# Designing a minibinder against a Sigma-70-like protein

The target is a Sigma-70-like protein from Dinghuibacter silviterrae.

Target sequence: MDMSIQKTPEHDLSDLLTGIRKGDLFAFKKVVALYQDFVNEACFAVLRNKDQAIEAGSRVFQMLWDNRSDISSRTLIKTYLTMAAYEVCKAQRRGSVPETPAIIPREKRTVRR

Starting binder: MNFLEFLVKVFKSHKTLREKREYLRELRRYIREAERRGEDSRALRRLLRYLERVLEEEEEEEEEEEEEEQ

Structure prediction before any mutation:
Amino acid sequence: MDMSIQKTPEHDLSDLLTGIRKGDLFAFKKVVALYQDFVNEACFAVLRNKDQAIEAGSRVFQMLWDNRSDISSRTLIKTYLTMAAYEVCKAQRRGSVPETPAIIPREKRTVRR
Amino acid sequence: MNFLEFLVKVFKSHKTLREKREYLRELRRYIREAERRGEDSRALRRLLRYLERVLEEEEEEEEEEEEEEQ
């Protein structure tokens, strides 16, 4: 019997995250497609308004792209997006600029490059 | 579902104890940084303590199973 295990999205995700860090817009759009519903759900959990959650979710992905230099192939992407959603939604309710999440899934290096 | 319930859902979505531990470590980092900014994070800290207890119980169960198999 064919017990070859399908290659998993985790391998593809690692490549996509590396691409995002390097500015690959195609990789970014794929991550948006994969996580849009997740982010919208997180934003709805904060805002309790569907239209506002969709708008906030858009801003979450803008934040991911703007801070892509902090992303790596080992980033806990769901954790990052969850915290970004919380920050964006809090700022949206205050009418202010959201804070970039401090969650960096892997440690920053001890020496800056 | 509210945001705290969403955070629990994300915790439960992880398949391994290692992944759950990494998730809680990152949540703790976030909470500490939010507190440095002066934000009220009391509900998040309460949730973190709860999930840490849940993880500890799961880790103890795995250790007991390993000892019984030896």
């Amino acid at each position: 019997m064919d017990m070859s295990i399908q290659k998993t999205p985790e391998h593809d995700l690692s490549d996509l995250l590396t691409g995002i860090r390097k500015g690959d817009l195609f990789a970014f759009k794929k991550v948006v497609a994969l996580y849009q519903d997740f982010v919208n759900e997180a934003c709805f959990a904060v805002l309790r308004n569907k239209d506002q959650a969709i708008e906030a979710g858009s801003r979450v992905f803008q934040m991911l792209w703007d801070n892509r230099s902090d992303i790596s192939s080992r980033t806990l992407i769901k954790t990052y997006l969850t915290m970004a959603a919380y920050e964006v939604c809090k700022a949206q309710r205050r009418g202010s600029v959201p804070e970039t999440p401090a969650i960096i899934p892997r440690e920053k290096r001890t020496v800056r490059r | 579902m509210n945001f705290l319930e969403f955070l629990v859902k994300v915790f439960k979505s992880h398949k391994t104890l290692r992944e759950k531990r990494e998730y809680l470590r990152e949540l703790r980092r976030y909470i500490r940084e939010a507190e440095r900014r002066g934000e009220d994070s009391r509900a998040l800290r309460r949730l973190l303590r709860y999930l840490e207890r849940v993880l500890e119980e799961e880790e103890e169960e795995e250790e007991e199973e390993e000892e019984e198999e030896q």

All structures and binding effects described here are predicted by computer, not measured in a laboratory.

## Phe3Met and Leu27Tyr

Q: Binder Phe3, in helix 1, rests against target Ala45, Val46, Thr82 and Tyr86, with a backbone hydrogen bond to Ala45. Leu27, in helix 2, touches target Met83. What happens with methionine at 3 and tyrosine at 27?

A: The variant scores far below the starting design, which remains the current lead. No reliable binding arrangement emerges. Losing the ring at 3 or crowding position 27 could be responsible.

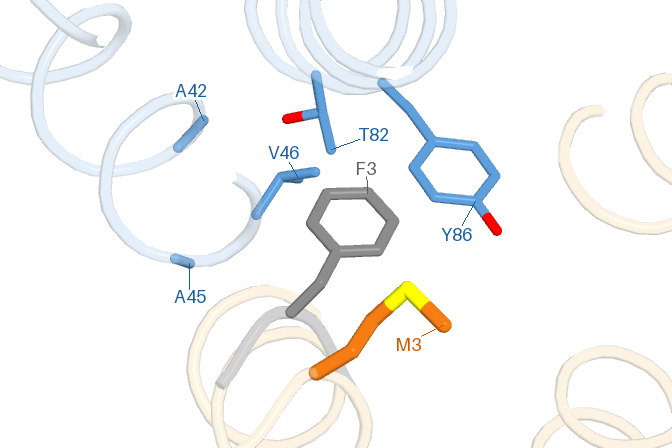
Phe3Met overlaid on the earlier pose near target Ala45, Val46, Thr82 and Tyr86, with the old side chain gray, the new one orange and target residues blue. These views use one predicted model apiece and draw its polar contacts as dashes; the text counts only contacts that most of the models share.

## Glu33Ser and Leu44Phe

Q: Binder Glu33, in helix 2, touches target Ala102, while Leu44, in helix 3, meets target Tyr86. How do serine and phenylalanine fare in their places?

A: Predicted affinity rises, and both substitutions enter the current lead. Ser33 makes no lasting contact, while Phe44 stays against Tyr86. Pairing aromatic rings may help, though the serine could also contribute.

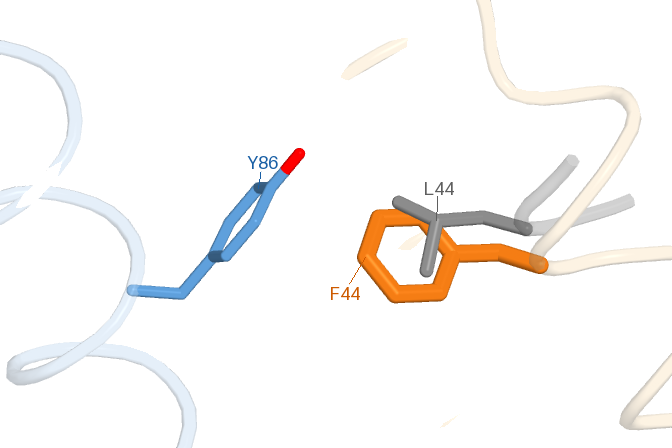
Leu44Phe beside target Tyr86.

## Met1Ala and Phe6Thr

Q: Binder Met1 touches target Glu41 and hydrogen-bonds to Arg48 through backbone. Phe6, in helix 1, covers target Phe38, Glu41, Ala42 and Thr82. What follows from shrinking them to alanine and threonine?

A: The pair is predicted to be very harmful. Ala1 disengages and Thr6 reaches only Ala42. Binder Phe3 also loses target Ala45, and binder Lys9 its salt bridge to Glu41. Threonine probably leaves the patch underfilled, loosening helix 1.

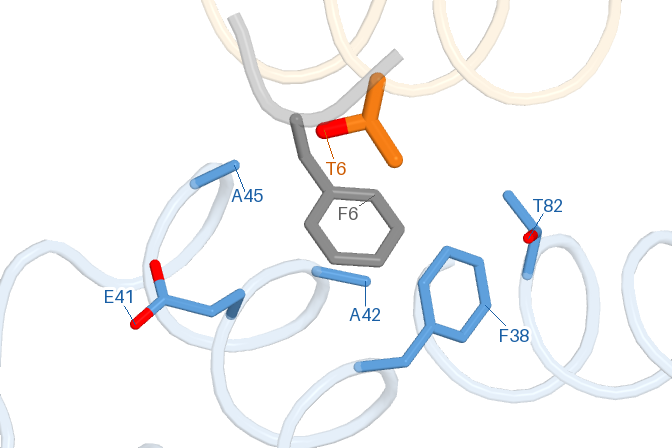
Phe6Thr with target Phe38, Glu41, Ala42, Ala45 and Thr82.

## Phe6Lys and Leu27Ala

Q: What if binder Phe6, on that same patch, becomes lysine, and Leu27, beside target Met83, becomes alanine?

A: Predicted affinity falls sharply, and the binder cannot be placed with confidence. Although target Glu41 is nearby, a charged side chain probably suits this largely nonpolar patch poorly. Trimming Leu27 may add to the loss.

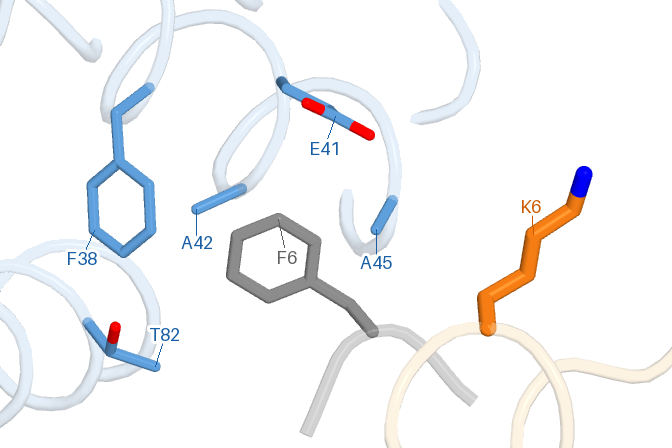
Phe6Lys overlaid on the earlier pose near target Phe38, Glu41, Ala42 and Thr82.

## Tyr23Gln and Glu39Asn

Q: Binder Tyr23, in helix 2, leans on target Thr79. Binder Glu39, in a loop, forms a salt bridge with target Lys90 but sits near the similarly charged Glu87. How do glutamine at 23 and asparagine at 39 compare?

A: This variant scores below the current lead. Gln23 touches target Leu76 and hydrogen-bonds to Thr79, and Asn39 hydrogen-bonds to Glu87. However, the binder shifts, and the salt bridges to target Lys90 and Glu41 disappear. The new bonds apparently fail to compensate.

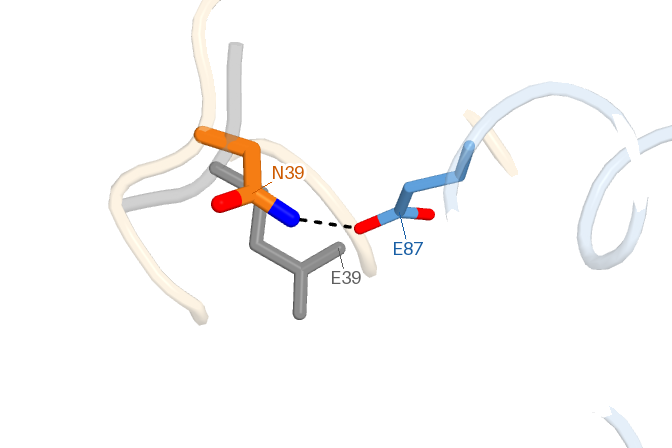
Glu39Asn near target Glu87, with the old binder overlaid on the new pose.

## Glu26Leu and Tyr30Arg

Q: In binder helix 2, Glu26 touches target Leu76 and Thr79, while Tyr30 lies against target Met83 and hydrogen-bonds to Glu87. What do leucine at 26 and arginine at 30 do?

A: They are predicted to be harmful together. Leu26 keeps only Thr79. Arg30 touches Met83 and Tyr86 and forms a salt bridge with Glu87, but approaches target Lys90, whose positive charge may offset the gain.

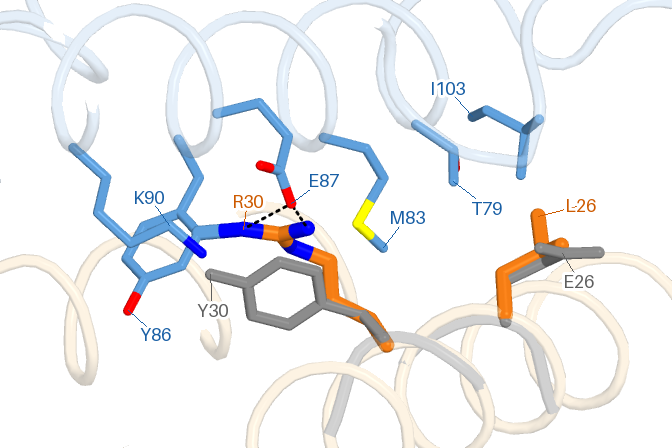
Tyr30Arg and Glu26Leu near target Thr79, Met83, Glu87 and Lys90, with the old binder overlaid on the new pose.

## Glu26Val and Phe44Val

Q: Binder Glu26 meets target Leu76 and Thr79, and Phe44 meets target Tyr86. What if both become valine?

A: Predicted affinity falls. Val26 touches target Thr79 and Ile103, but Val44 seems too short to reach Tyr86. Elsewhere, binder Phe3 loses its backbone bond to target Ala45, and binder Glu19 nears the negative target Glu10.

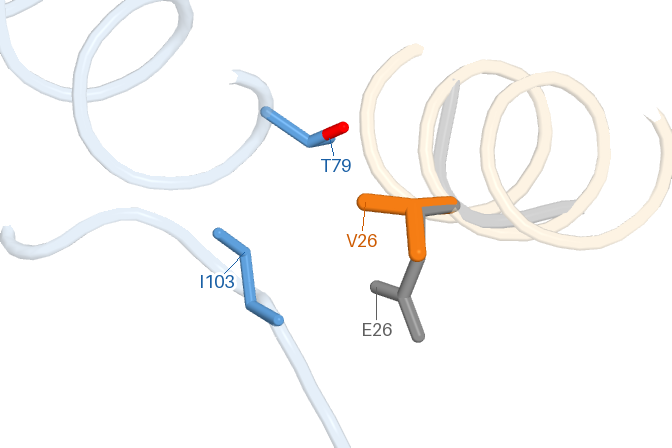
Glu26Val near target Thr79 and Ile103, with the old binder overlaid on the new pose.

## Glu22Gln and Glu26Ala

Q: Binder Glu22, in helix 2, grazes target Leu76, while Glu26 sits against Leu76 and Thr79. What comes of glutamine at 22 and alanine at 26?

A: The variant scores above the current lead and replaces it. Gln22 still only brushes Leu76, Ala26 lightly touches target Leu76, Thr79 and Ile103, and binder Leu27 leaves target Met83. These contacts do not explain the gain. Removing negative charge beside a nonpolar surface is one possibility.

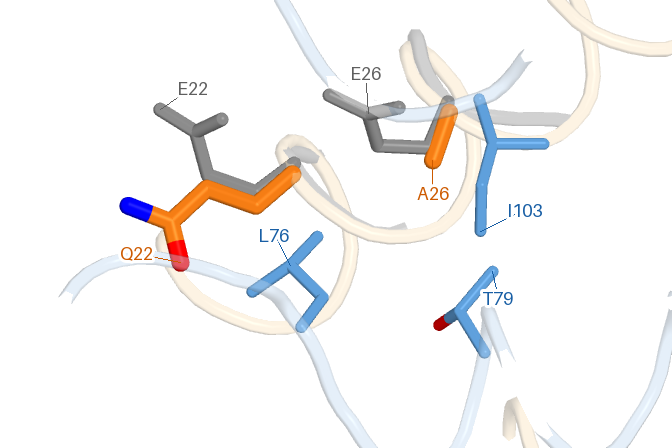
Glu26Ala and Glu22Gln near target Leu76, Thr79 and Ile103, with the old binder overlaid on the new pose.

## Phe6Trp and Arg29Lys

Q: Binder Phe6 now contacts target Phe38, Glu41, Ala42, Ala45 and Thr82. Arg29, in helix 2, touches Pro105 in a target loop. How do the chemically similar tryptophan and lysine perform?

A: They score far below the current lead. Trp6 loses Ala45 and Thr82, and Lys29 merely skims target Ala102. Binder Phe3 and Tyr30 also lose target Met83 and Ile103, respectively. The larger ring may not seat properly, though the lysine could share the blame.

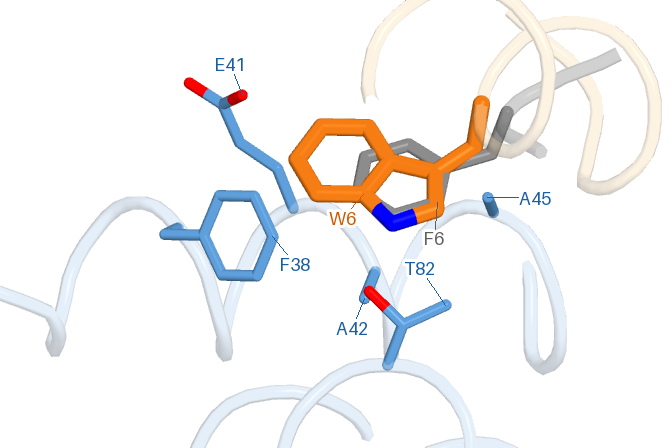
Phe6Trp with target Phe38, Glu41, Ala42, Ala45 and Thr82.

## Arg29Val and Glu39Phe

Q: Binder Arg29 touches target Pro105, and Glu39 pairs with target Lys90 near Glu87. What happens with nonpolar valine at 29 and phenylalanine at 39?

A: Predicted affinity drops steeply. Val29 only grazes target Ile104, and Phe39 lies against Lys90 without a salt bridge. Lost reach and lost charge pairing probably outweigh any relief from repulsion by Glu87.

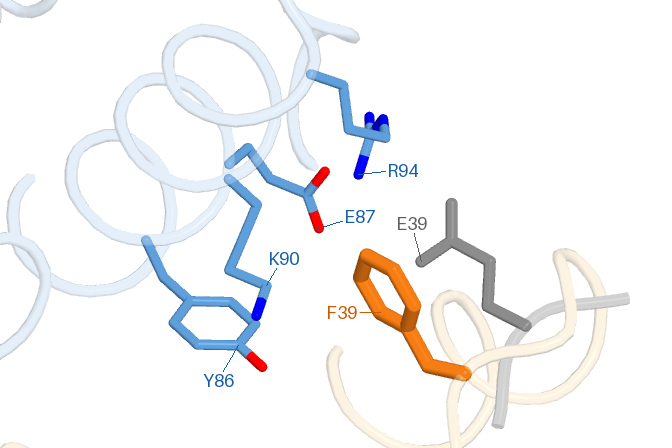
Glu39Phe with target Tyr86, Glu87, Lys90 and Arg94.

## Phe3Leu and Phe44Ile

Q: Binder Phe3 sits among target Ala45, Val46, Thr82, Met83 and Tyr86, and Phe44 also touches Tyr86. What is the effect of leucine at 3 and isoleucine at 44?

A: The combination is predicted to be very harmful. Leu3 retains only Tyr86, and Ile44 has no stable partner. Being hydrophobic seems insufficient here; the rings' breadth and reach probably matter.

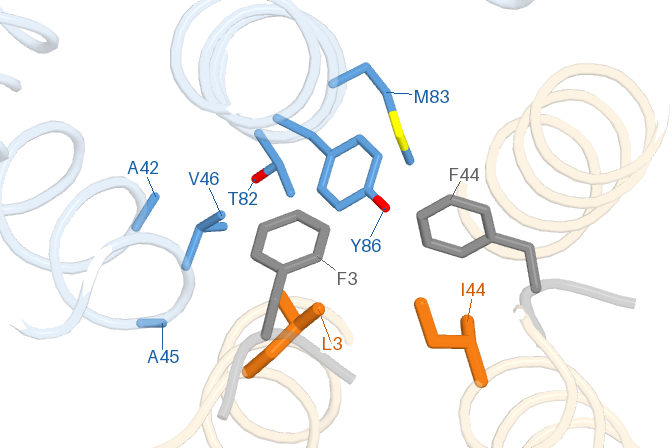
Phe3Leu and Phe44Ile with target Ala45, Val46, Thr82, Met83 and Tyr86.

## Phe3Asn and Tyr30Asn

Q: Binder Phe3 occupies that same site, while Tyr30 spans target Met83, Tyr86, Glu87, Pro101 and Ile103 and hydrogen-bonds to Glu87. What if both become asparagine?

A: The result scores far below the current lead. Asn3 keeps only target Val46, and Asn30 only Met83. Short polar side chains likely leave much of the nonpolar surface uncovered.

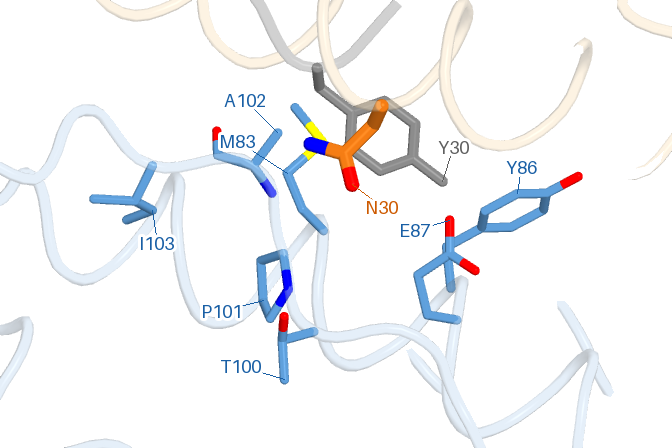
Tyr30Asn with target Met83, Tyr86, Glu87, Pro101 and Ile103.

## Phe3His and Tyr23Ile

Q: Binder Phe3 lies between target Val46 and Tyr86, and Tyr23 rests on target Thr79. How does the design respond to histidine at 3 and isoleucine at 23?

A: Predicted affinity falls a long way, with no dependable model of the complex. Histidine's smaller, more polar ring may be a poor stand-in for phenylalanine, although the effect of Ile23 cannot be separated out.

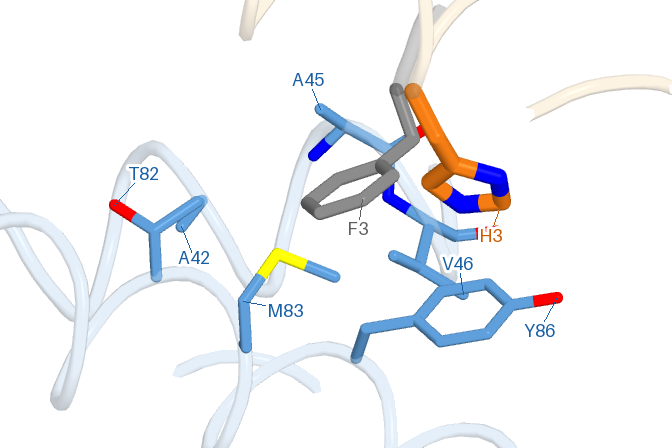
Phe3His overlaid on the earlier pose near target Ala45, Val46, Thr82, Met83 and Tyr86.

## His14Phe and Ala26Glu

Q: Binder His14, in the loop after helix 1, has no regular target partner. Ala26 brushes target Leu76, Thr79 and Ile103. What follows from phenylalanine at 14 and a return to glutamate at 26?

A: The pair is predicted to be helpful and joins the current lead. Phe14 settles against target Leu76 and Lys78. Glu26 contacts Leu76, Thr79 and Ile103 and hydrogen-bonds to Thr79, while binder Phe3 loses its backbone bond to target Ala45. The new ring may extend the interface, but neither substitution is tested alone, so glutamate is not shown to beat alanine.

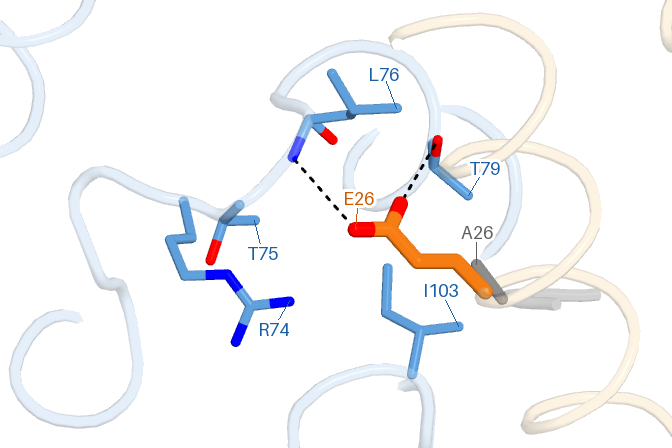
Ala26Glu with target Leu76, Thr79 and Ile103.

## Met1Lys and Asn2Glu

Q: At the binder's N-terminus, Met1 touches target Glu41, and Asn2 skims target Ala45 and Arg48. What do lysine at 1 and glutamate at 2 bring?

A: The variant scores below the current lead. Glu2 forms a salt bridge with Arg48, but Lys1 loses touch with the target. An exposed charge pair may be worth less than the methionine contact.

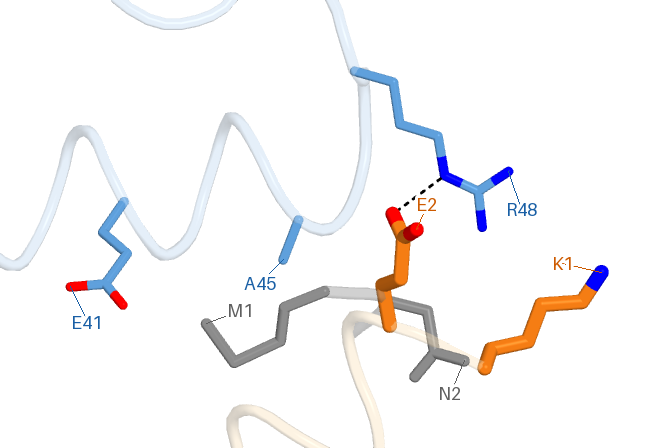
Asn2Glu and Met1Lys with target Glu41, Ala45 and Arg48.

## Phe3Met and Phe14Ser

Q: Binder Phe3 contacts target Ala45, Val46, Thr82, Met83 and Tyr86, and Phe14 contacts target Leu76 and Lys78. What happens with methionine at 3 and serine at 14?

A: Predicted affinity plunges, and no trustworthy pose is found. Earlier leads manage without phenylalanine at 14, so suspicion falls mainly on Phe3Met.

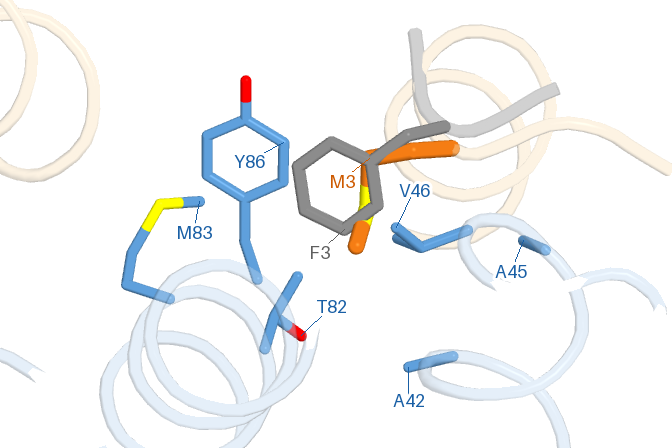
Phe3Met with target Ala45, Val46, Thr82, Met83 and Tyr86.

## Val10Ile and Glu26Tyr

Q: Binder Val10, in helix 1, touches target Phe38. Glu26 meets target Leu76, Thr79 and Ile103, hydrogen-bonding to Thr79. How do the larger isoleucine and tyrosine fare?

A: Together they are predicted to be very harmful. Ile10 adds target Thr82. Tyr26 touches target Thr79, Met83 and Ile104, trading the Thr79 hydrogen bond for one to Ala102's backbone. Binder Met1 and Phe14 lose target Glu41 and Lys78, respectively, so the extra bulk may disturb the fit elsewhere.

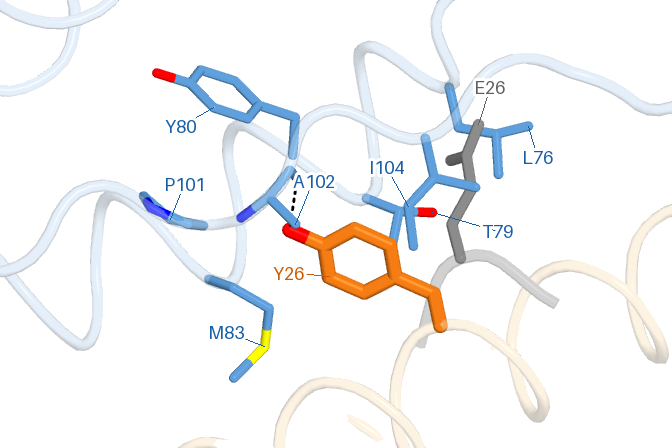
Glu26Tyr with target Leu76, Thr79, Met83, Ala102 and Ile104.

## Arg29Val and Tyr30Pro

Q: Binder Arg29 now lies along target Ala102, Ile103 and Pro105, hydrogen-bonding to Ile103's backbone. Tyr30 covers target Met83, Tyr86, Glu87 and Pro101, hydrogen-bonding to Glu87. What if they become valine and proline?

A: This variant scores below the current lead. Val29 disengages, Pro30 keeps only Met83, and both hydrogen bonds vanish. Binder Gln22 gains one to target Arg74's backbone, apparently too little to compensate. Proline may also strain helix 2.

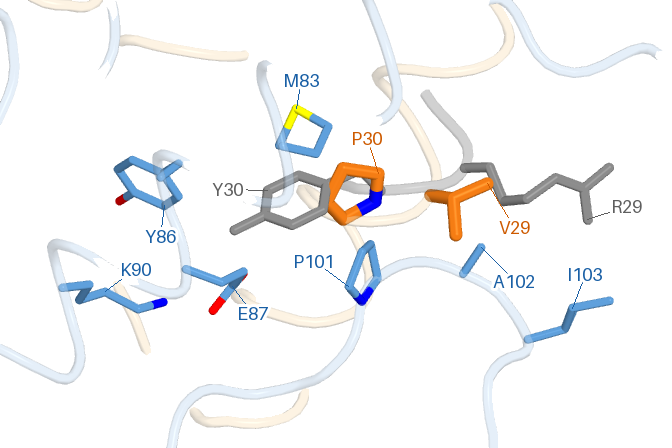
Tyr30Pro and Arg29Val with target Met83, Tyr86, Glu87, Pro101, Ala102 and Ile103.

## The final design and what the target favors

The best design is the lead produced by His14Phe and Ala26Glu. It differs from the start by His14Phe, Glu22Gln, Glu33Ser and Leu44Phe, scores far above it, and has a confidently predicted interface.

Final binder: MNFLEFLVKVFKSFKTLREKRQYLRELRRYIRSAERRGEDSRAFRRLLRYLERVLEEEEEEEEEEEEEEQ

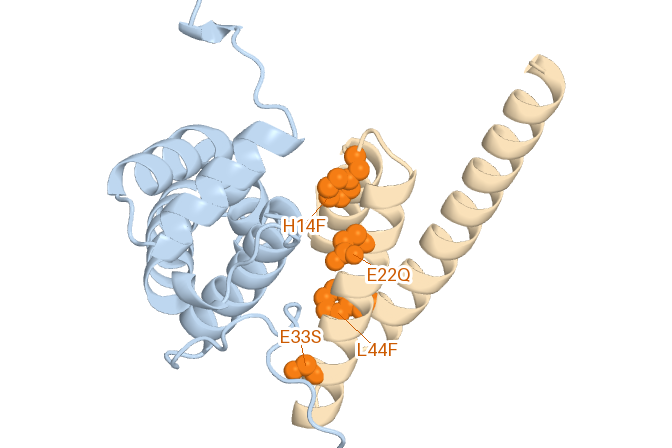
The final complex, with the target pale blue, the binder pale orange and side chains that differ from the start shown as orange spheres.

Because substitutions come in pairs, preferences at single positions are inferences. The predictions most strongly favor phenylalanine at binder position 3, against target Ala45, Val46, Thr82, Met83 and Tyr86, and at position 6, against Phe38, Glu41, Ala42 and Thr82. Every variant replacing either scores far lower.

They also favor aromatic side chains around this core: binder Tyr30 by target Met83 and Glu87, Phe44 by Tyr86, Phe14 by Leu76 and Lys78, and Tyr23 by Thr79. Binder Arg29 offers the reach and hydrogen bonding to hold the target loop around Ile103. Position 26 accepts alanine or glutamate, while variants with leucine, valine or tyrosine there score lower.

At the edges, the predictions favor keeping binder Met1 and the salt bridges from binder Lys9, Arg37 and Glu39 to target Glu41, Glu87 and Lys90, respectively. They argue against shrinking the aromatic anchors, adding bulk at positions 6 or 26, and giving up established packing for a new polar contact.